# A nanobody against a DUF3224 protein

Target, a DUF3224 domain-containing protein from Gammaproteobacteria: MKASGTFDINLDPQNDAFAPVGRIIIDKTYLGDLSGSGIGQMISKRTPDGHAAYAAIEEFNGELNGKSGGFTLLHQGLMSADSQQLHIQIIEGSGHGDLVGISGTLDIIQSEQSHSYQLHFELSED

Starting nanobody: EVQLVESGGGLVQPGGSLRLSCAASGRTFNPNDMGWFRQAPGKGRELVASIIIRDGDTYYPDSVEGRFTISRDNAKRMVYLQMNSLRAEDTAVYYCAAGIFGANRRFYYYWGQGTQVTVSS

Modelled complex:
Amino acid sequence: MKASGTFDINLDPQNDAFAPVGRIIIDKTYLGDLSGSGIGQMISKRTPDGHAAYAAIEEFNGELNGKSGGFTLLHQGLMSADSQQLHIQIIEGSGHGDLVGISGTLDIIQSEQSHSYQLHFELSED
Amino acid sequence: EVQLVESGGGLVQPGGSLRLSCAASGRTFNPNDMGWFRQAPGKGRELVASIIIRDGDTYYPDSVEGRFTISRDNAKRMVYLQMNSLRAEDTAVYYCAAGIFGANRRFYYYWGQGTQVTVSS
């Protein structure tokens, strides 16, 4: 199954005195087939030559195609100036409300004019 | 809503200098990275400078290293690009952008409208 739409994002960097990597509060608003909020925390590191990595946990709450509930996303990213490897997946067992049993992956599609997503998901009933 | 507005573009002779400014506004604007990109006619946008807003760490591609300097004024919500030793190949529309992950264009989520820089004798 596929869900798509756009999102807005706000990033709120934190100042952790003893942490060697940056921590950022993520605040997304999802529009489209997902409608709701994604609140999360990200840690990241950039190298002097422009490579970067991040990991994040993001909590979605809202609606998916009119079904109310939520789920948790695990993000893993490796980037350079001209390449990226992103893996964003629903943590199995994290679904709640009408989204119990959800699993899948999220793709981010970026253009000059929009920040888009595609969620590839399955709902299992148990 | 986040808005970025560039200023300071213009016509300059080769070897000259320009300083671009980017004013940021919005209710809850607190970007991790800001950067300057440029786009020449018929080409894609390329990064020319980025800065991590909270600690001031910078990144420059080789094409501008030593000639361009990004800086910030967090109190005024301003980011600047000082461009020195300008060359004809620096002619482009320059965009201010905000996002994360420094050097990667795909992780810049907010963009200004651009300001034209023309280097011509």
């Amino acid at each position: 199954m596929k869900a798509s739409g756009t999102f807005d994002i706000n990033l709120d960097p934190q100042n952790d005195a003893f942490a060697p990597v940056g921590r950022i509060i993520i605040d997304k608003t999802y529009l489209g087939d997902l409608s709701g909020s994604g609140i999360g925390q990200m840690i990241s590191k950039r190298t002097p030559d422009g490579h970067a990595a991040y990991a994040a946990i993001e909590e979605f709450n809202g609606e998916l195609n009119g079904k109310s509930g939520g789920f948790t996303l695990l993000h893993q990213g490796l980037m350079s100036a001209d390449s990226q490897q992103l893996h964003i997946q629903i943590i199995e067992g994290s679904g709640h409300g009408d989204l119990v049993g959800i699993s899948g992956t999220l793709d981010i599609i970026q253009s000059e004019q929009s920040h888009s997503y595609q969620l590839h998901f399955e709902l299992s009933e148990d | 809503e986040v808005q970025l507005v560039e200023s300071g573009g213009g016509l300059v002779q080769p070897g000259g200098s320009l300083r671009l400014s980017c004013a940021a506004s919005g209710r809850t604007f607190n970007p991790n990275d800001m950067g300057w990109f440029r786009q020449a006619p018929g080409k894609g946008r390329e990064l020319v400078a980025s800065i991590i807003i909270r600690d001031g760490d910078t990144y420059y591609p080789d094409s501008v290293e030593g000639r361009f300097t990004i800086s910030r004024d967090n109190a005024k919500r301003m980011v600047y690009l000082q461009m020195n030793s300008l060359r004809a190949e620096d002619t482009a529309v320059y965009y201010c952008a905000a996002g994360i992950f420094g050097a990667n264009r795909r992780f810049y989520y907010y963009w200004g409208q651009g300001t034209q820089v023309t280097v011509s004798s």

The site lies mostly on the target's strands. Ile9, Leu11, Met42, Tyr54, Met79 and Leu86 offer hydrophobic surface to the binder's CDR3 loop, while target Arg46 meets CDR1 and CDR2. Numbering is sequential along each chain and follows no antibody scheme.

All structures and binding outcomes here are computed, not measured. Each mutant is made from, and compared with, the running best, initially the starting nanobody.

## Around target Arg46

The D33N/D57N form is predicted to grip the target less tightly. Binder Asp33 in CDR1 forms a salt bridge with target Arg46, and Asp57 in CDR2 has a backbone hydrogen bond with it. Neutral amides may attract the arginine less, but the mutant has no reliable pose, and neither swap is tested alone.

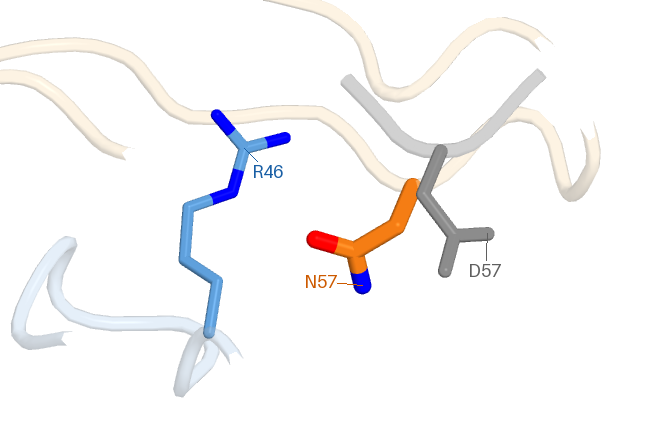
D57N beside target Arg46, with the old side chain gray, the new one orange and target residues blue. In every panel, a dashed line is a polar contact in that particular model; the text goes by what most predictions agree on, which may be fewer bonds.

## CDR3 and the hydrophobic strands

Owing to F107G, the modelled complex weakens. Binder Phe107 rests on target Met79, Gln84 and Leu86 and has a backbone hydrogen bond with Gln110. No clear pose emerges with glycine, which probably leaves that surface uncovered and loosens the loop.

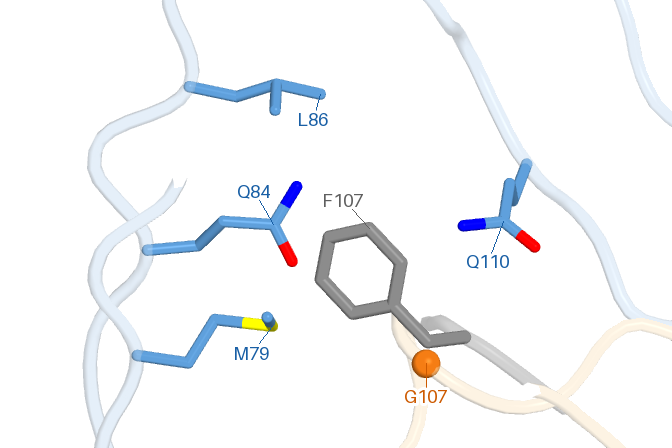
F107G with target Met79, Gln84, Leu86 and Gln110.

Predicted engagement of the target by the G102L/Y110F mutant wanes. Binder Gly102 only grazes target Arg46, while Tyr110 hydrogen-bonds to the backbone of target Ile9. One swap adds bulk and the other removes a hydroxyl. With the pose uncertain, either could be responsible.

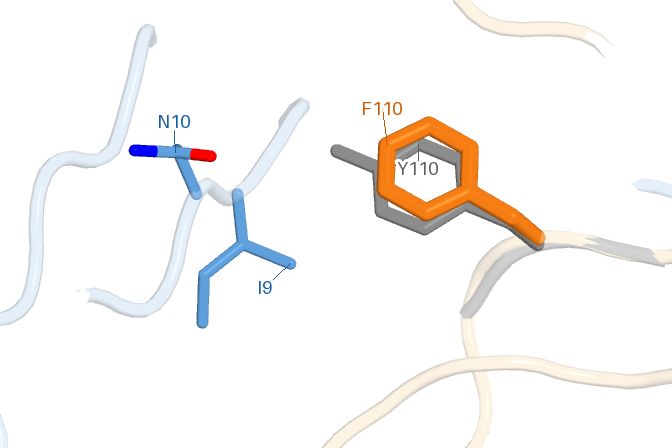
Y110F laid onto the earlier pose, near target Ile9 and Asn10.

Once F107L is made, the computed interaction is undermined, and the binder cannot be placed reliably. Since leucine and glycine both fall short, target Met79, Gln84 and Leu86 seem to favor a broad, flat ring.

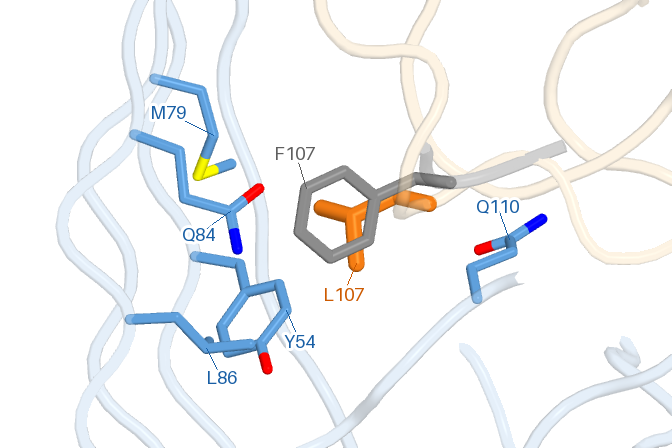
F107L with target Tyr54, Met79, Gln84, Leu86 and Gln110.

Carrying G102L alone, the binder is expected to bind less readily, so this swap is costly even without Y110F. Glycine's faint contact with target Arg46 does not explain the loss, and the new pose is uncertain. The loop may need glycine's small size or backbone freedom.

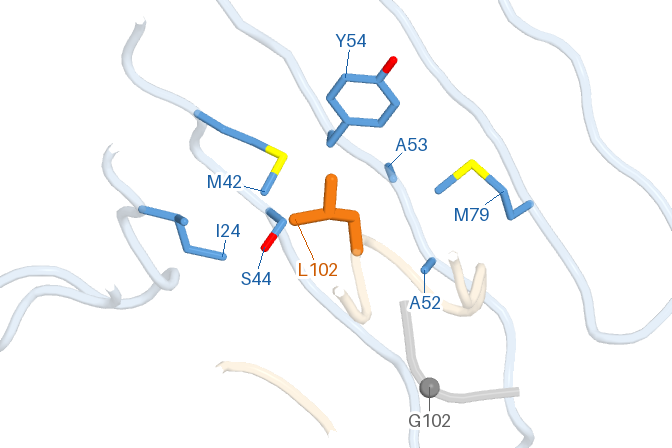
G102L laid onto the earlier pose, near target Met42, Ser44, Ala52 and Tyr54.

Given I100M/R106D, predicted binding rises, and this mutant becomes the running best. Binder Met100 covers target Leu11 and Met42, as isoleucine does. Asp106 keeps arginine's packing and backbone hydrogen bond with target Gln110 but leaves Gln84, and binder Tyr109 loses a backbone hydrogen bond with target His115. These contacts do not explain the gain, and neither swap can be credited alone.

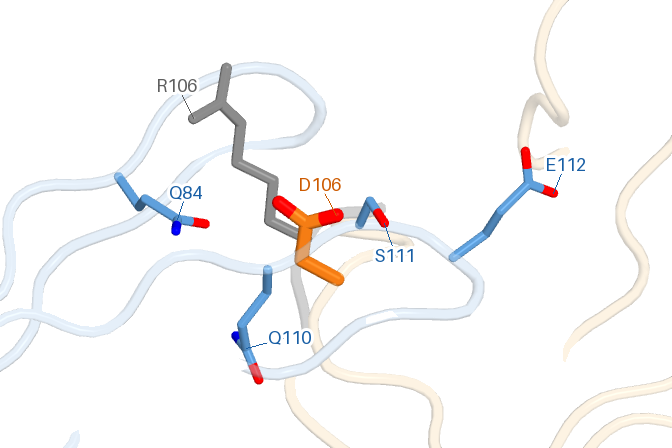
R106D with target Gln84, Gln110, Ser111 and Glu112.

The Y109A form is predicted to grip far less tightly. In the running best, Tyr109 lies against target Ile9, Leu11 and His115 and hydrogen-bonds to Gln110. Alanine yields no dependable pose, presumably being too short to span these residues.

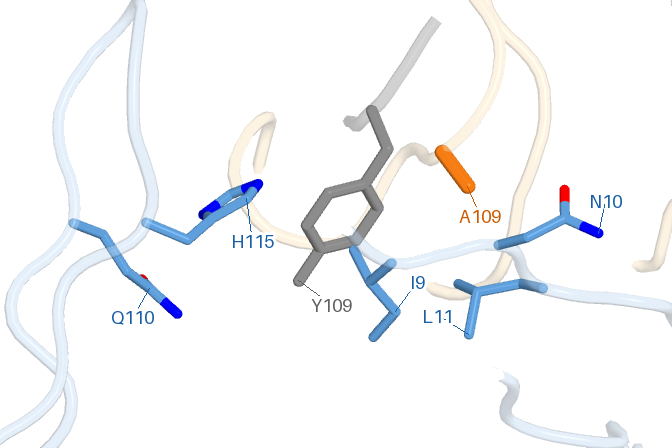
Y109A with target Ile9, Leu11, Gln110 and His115.

Owing to Y59P/F101L, the modelled complex weakens greatly and has no settled arrangement. Binder Tyr59 in CDR2 leans on target Asp49 and Gly50, while Phe101 nestles among target Met42, Ser44, Ala52, Tyr54 and Met79. Proline may distort the backbone and leucine may underfill the patch, but their effects cannot be separated.

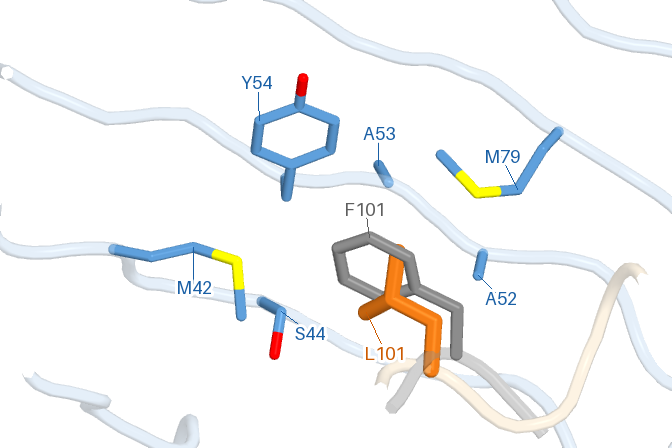
F101L with target Met42, Ser44, Ala52, Tyr54 and Met79.

Computed engagement by the M100V/Y109N mutant wanes sharply, leaving its pose unresolved. Valine may reach target Leu11 and Met42 less well than methionine, and asparagine has no ring to lay against target Ile9, Leu11 and His115. The result echoes Y109A, although either swap could contribute.

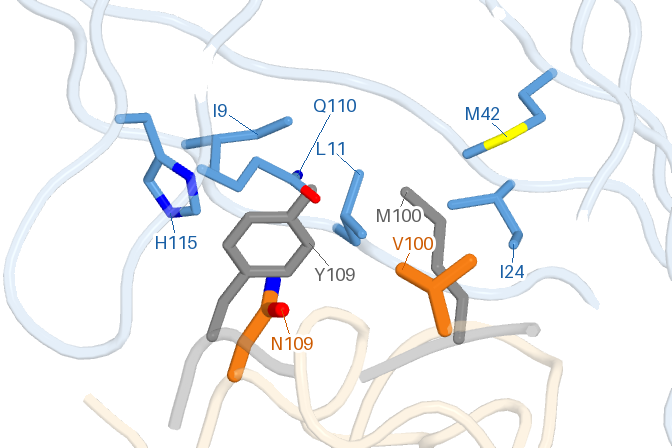
M100V/Y109N with target Ile9, Leu11, Met42, Gln110 and His115.

Once Y109R is made, the predicted interaction is severely undermined, again without a trustworthy pose. Arginine offers length and hydrogen bond donors, but would bring charge toward target Ile9 and Leu11. Together, the swaps here suggest a need for tyrosine's neutral ring, perhaps also its polar tip.

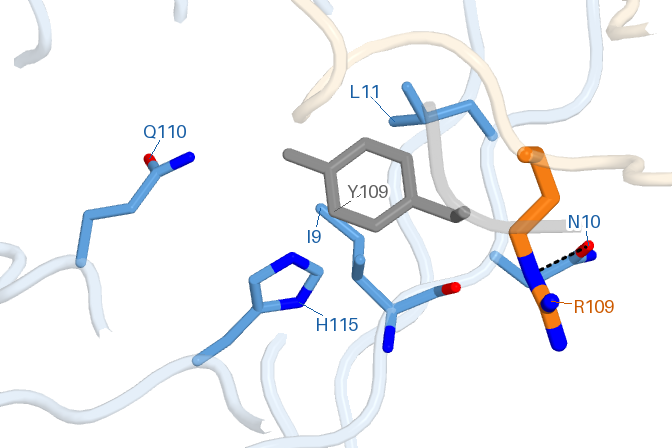
Y109R with target Ile9, Leu11, Gln110 and His115.

## The target's N-terminal strand and the rim

Carrying D33S/Y110R, the binder is expected to bind less readily. Arg110 keeps the hydrogen bond that Tyr110 now makes to target Asn10 and adds a salt bridge with target Asp8, while binder Asn30 gains a hydrogen bond to target Asp12. However, Ser33 gives up the bridge to target Arg46, and binder Tyr109 loses its bond to target Gln110. The gains apparently fail to repay the losses.

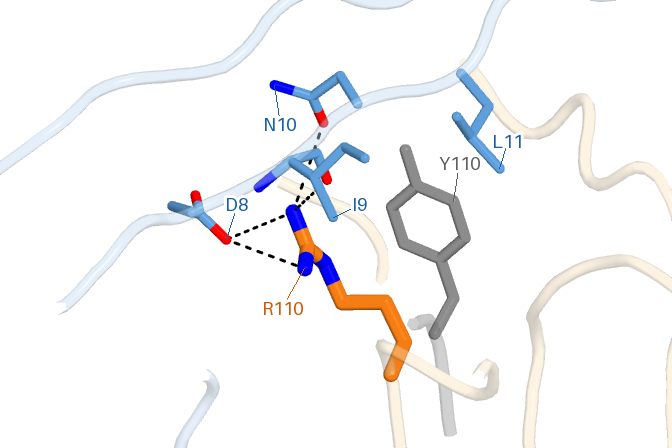
Y110R with target Asp8, Ile9, Asn10 and Leu11.

Given Y110W, modelled binding rises, and the swap joins the running best. Tyrosine's hydrogen bond to target Asn10 gives way to tryptophan packing along Ile9, Asn10 and Leu11, although binder Tyr109 loses touch with Leu11. The broad indole probably covers this strand better than the other side chains tried.

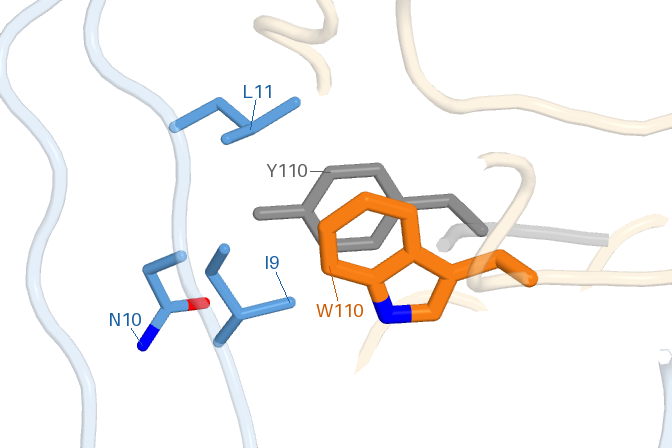
Y110W with target Ile9, Asn10 and Leu11.

The N32Y/R105S form is predicted to grip far less tightly. In CDR1, Tyr32 retains asparagine's contacts with target Pro13 and Ile24 and adds Gly22. In CDR3, Asp106 gains a hydrogen bond to target Gln84, but Ser105 forfeits arginine's packing and salt bridge with target Glu112. That loss is a plausible cause, though a poorly fitting tyrosine cannot be excluded.

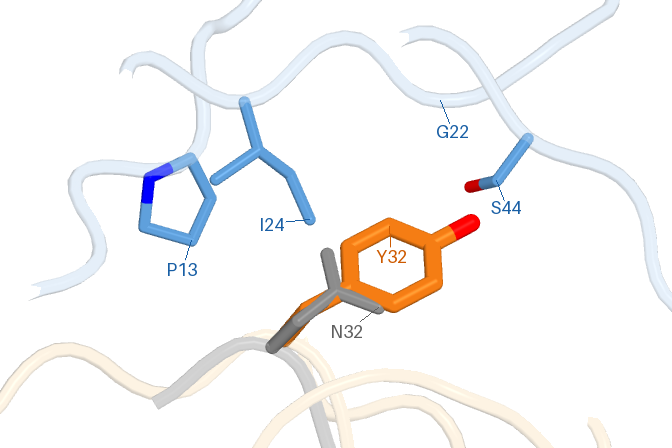
N32Y with target Pro13, Gly22, Ile24 and Ser44.

With R54H, the modelled complex stays about as strong as before, and the running best is unchanged. Binder Arg54 in CDR2 hydrogen-bonds to target Asn15 and the Gln14 backbone, and packs against Asn15. Histidine makes no lasting contact, and binder Trp110 slips off target Ile9. These contacts seem to contribute little.

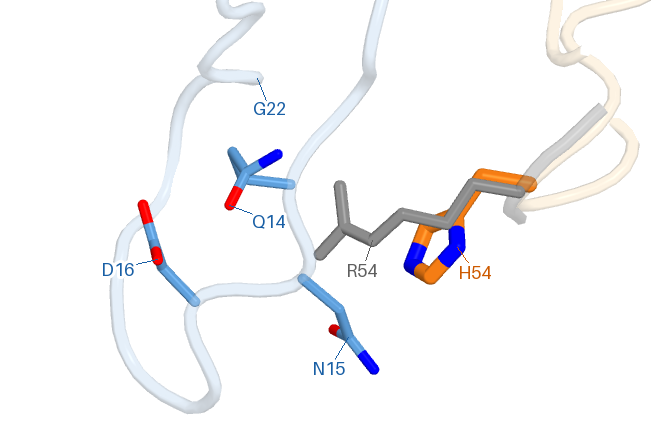
R54H with target Gln14, Asn15, Asp16 and Gly22.

## From target Met42 to the turn beyond Met79

Predicted engagement by the F101Y/G102E mutant wanes steeply, with no credible pose. Binder Phe101 sits against target Met42, Ser44, Tyr54 and Met79, where an added hydroxyl may be hard to bury. Glutamate could in principle pair with target Arg46, which Gly102 brushes, but like leucine it may crowd the loop.

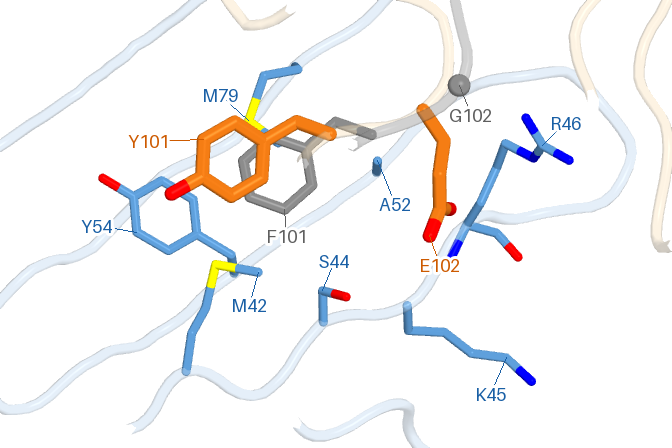
F101Y/G102E with target Met42, Ser44, Arg46, Tyr54 and Met79.

Once M100D is made, the computed interaction is badly undermined. Aspartate still touches target Met42 but loses Leu11. Among other shifts, binder Phe107 leaves target Gln84, and the binder's framework Arg45 replaces Arg105 in bridging to target Glu112. The likely cost is stripping water from a charge beside hydrophobic surface.

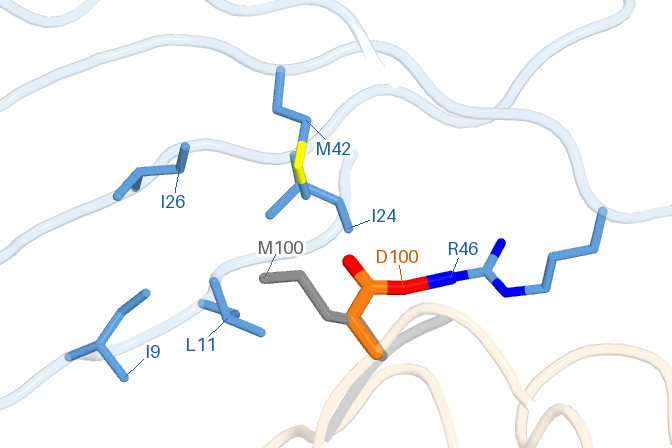
M100D with target Ile9, Leu11, Ile24 and Met42.

Carrying N104H, the binder is expected to bind more readily, and the swap is kept. Asn104 in CDR3 hydrogen-bonds to the backbone of target Ser80 and Ser83, whereas histidine lies against both, plus Met79 and Gln84. Binder Gly102 gains a backbone hydrogen bond to target Arg46, Ala103 meets target Ser80, and Asp106 hydrogen-bonds to target Gln84. The ring seems to seat CDR3 better, outweighing the loss of binder Asp33's salt bridge and some Arg54 contacts.

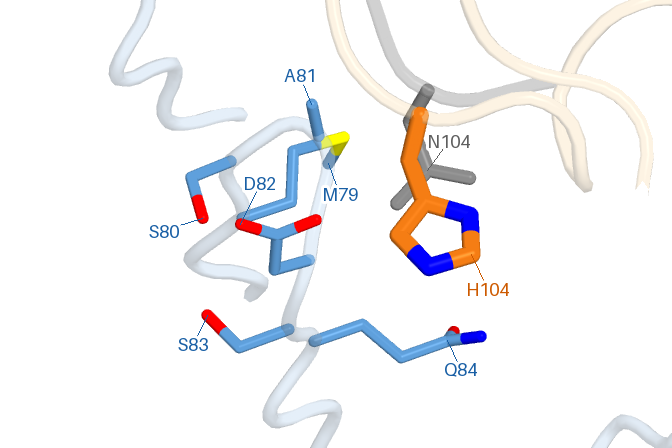
N104H with target Met79, Ser80, Ser83 and Gln84.

## The whole interface

The overall best design carries I100M/N104H/R106D/Y110W: EVQLVESGGGLVQPGGSLRLSCAASGRTFNPNDMGWFRQAPGKGRELVASIIIRDGDTYYPDSVEGRFTISRDNAKRMVYLQMNSLRAEDTAVYYCAAGMFGAHRDFYYWWGQGTQVTVSS

Its predicted binding is far better than that of the starting nanobody, with moderate confidence in the modelled interface.

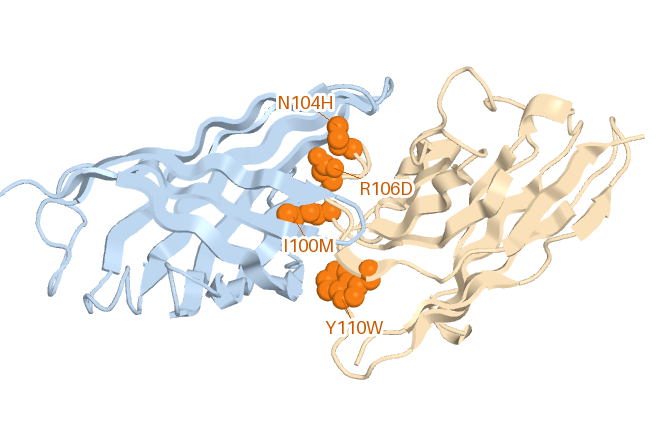
The final complex, target pale blue and binder pale orange, with side chains that differ from the start as orange spheres.

The predictions favor a CDR3 that spreads rings across the target's strands: Phe101 on target Met42 and Tyr54, Phe107 on Met79 and Leu86, Tyr109 on Ile9 and His115, Trp110 on Leu11, and His104 around Ser80. They also favor glycine at binder position 102 and a hydrophobic side chain at 100, although Met100 and Asp106 are shown to help only as a pair. Binder Ser50, Ile52, Asp57 and Tyr59 surround target Arg46, while the Asp33 salt bridge and the Arg54 contacts appear dispensable.

The predictions disfavor removing the rings at binder positions 107 and 109, adding bulk at 102, and placing charge at 100 or 109. At 104 and 110, they prefer broader packing even at the price of hydrogen bonds.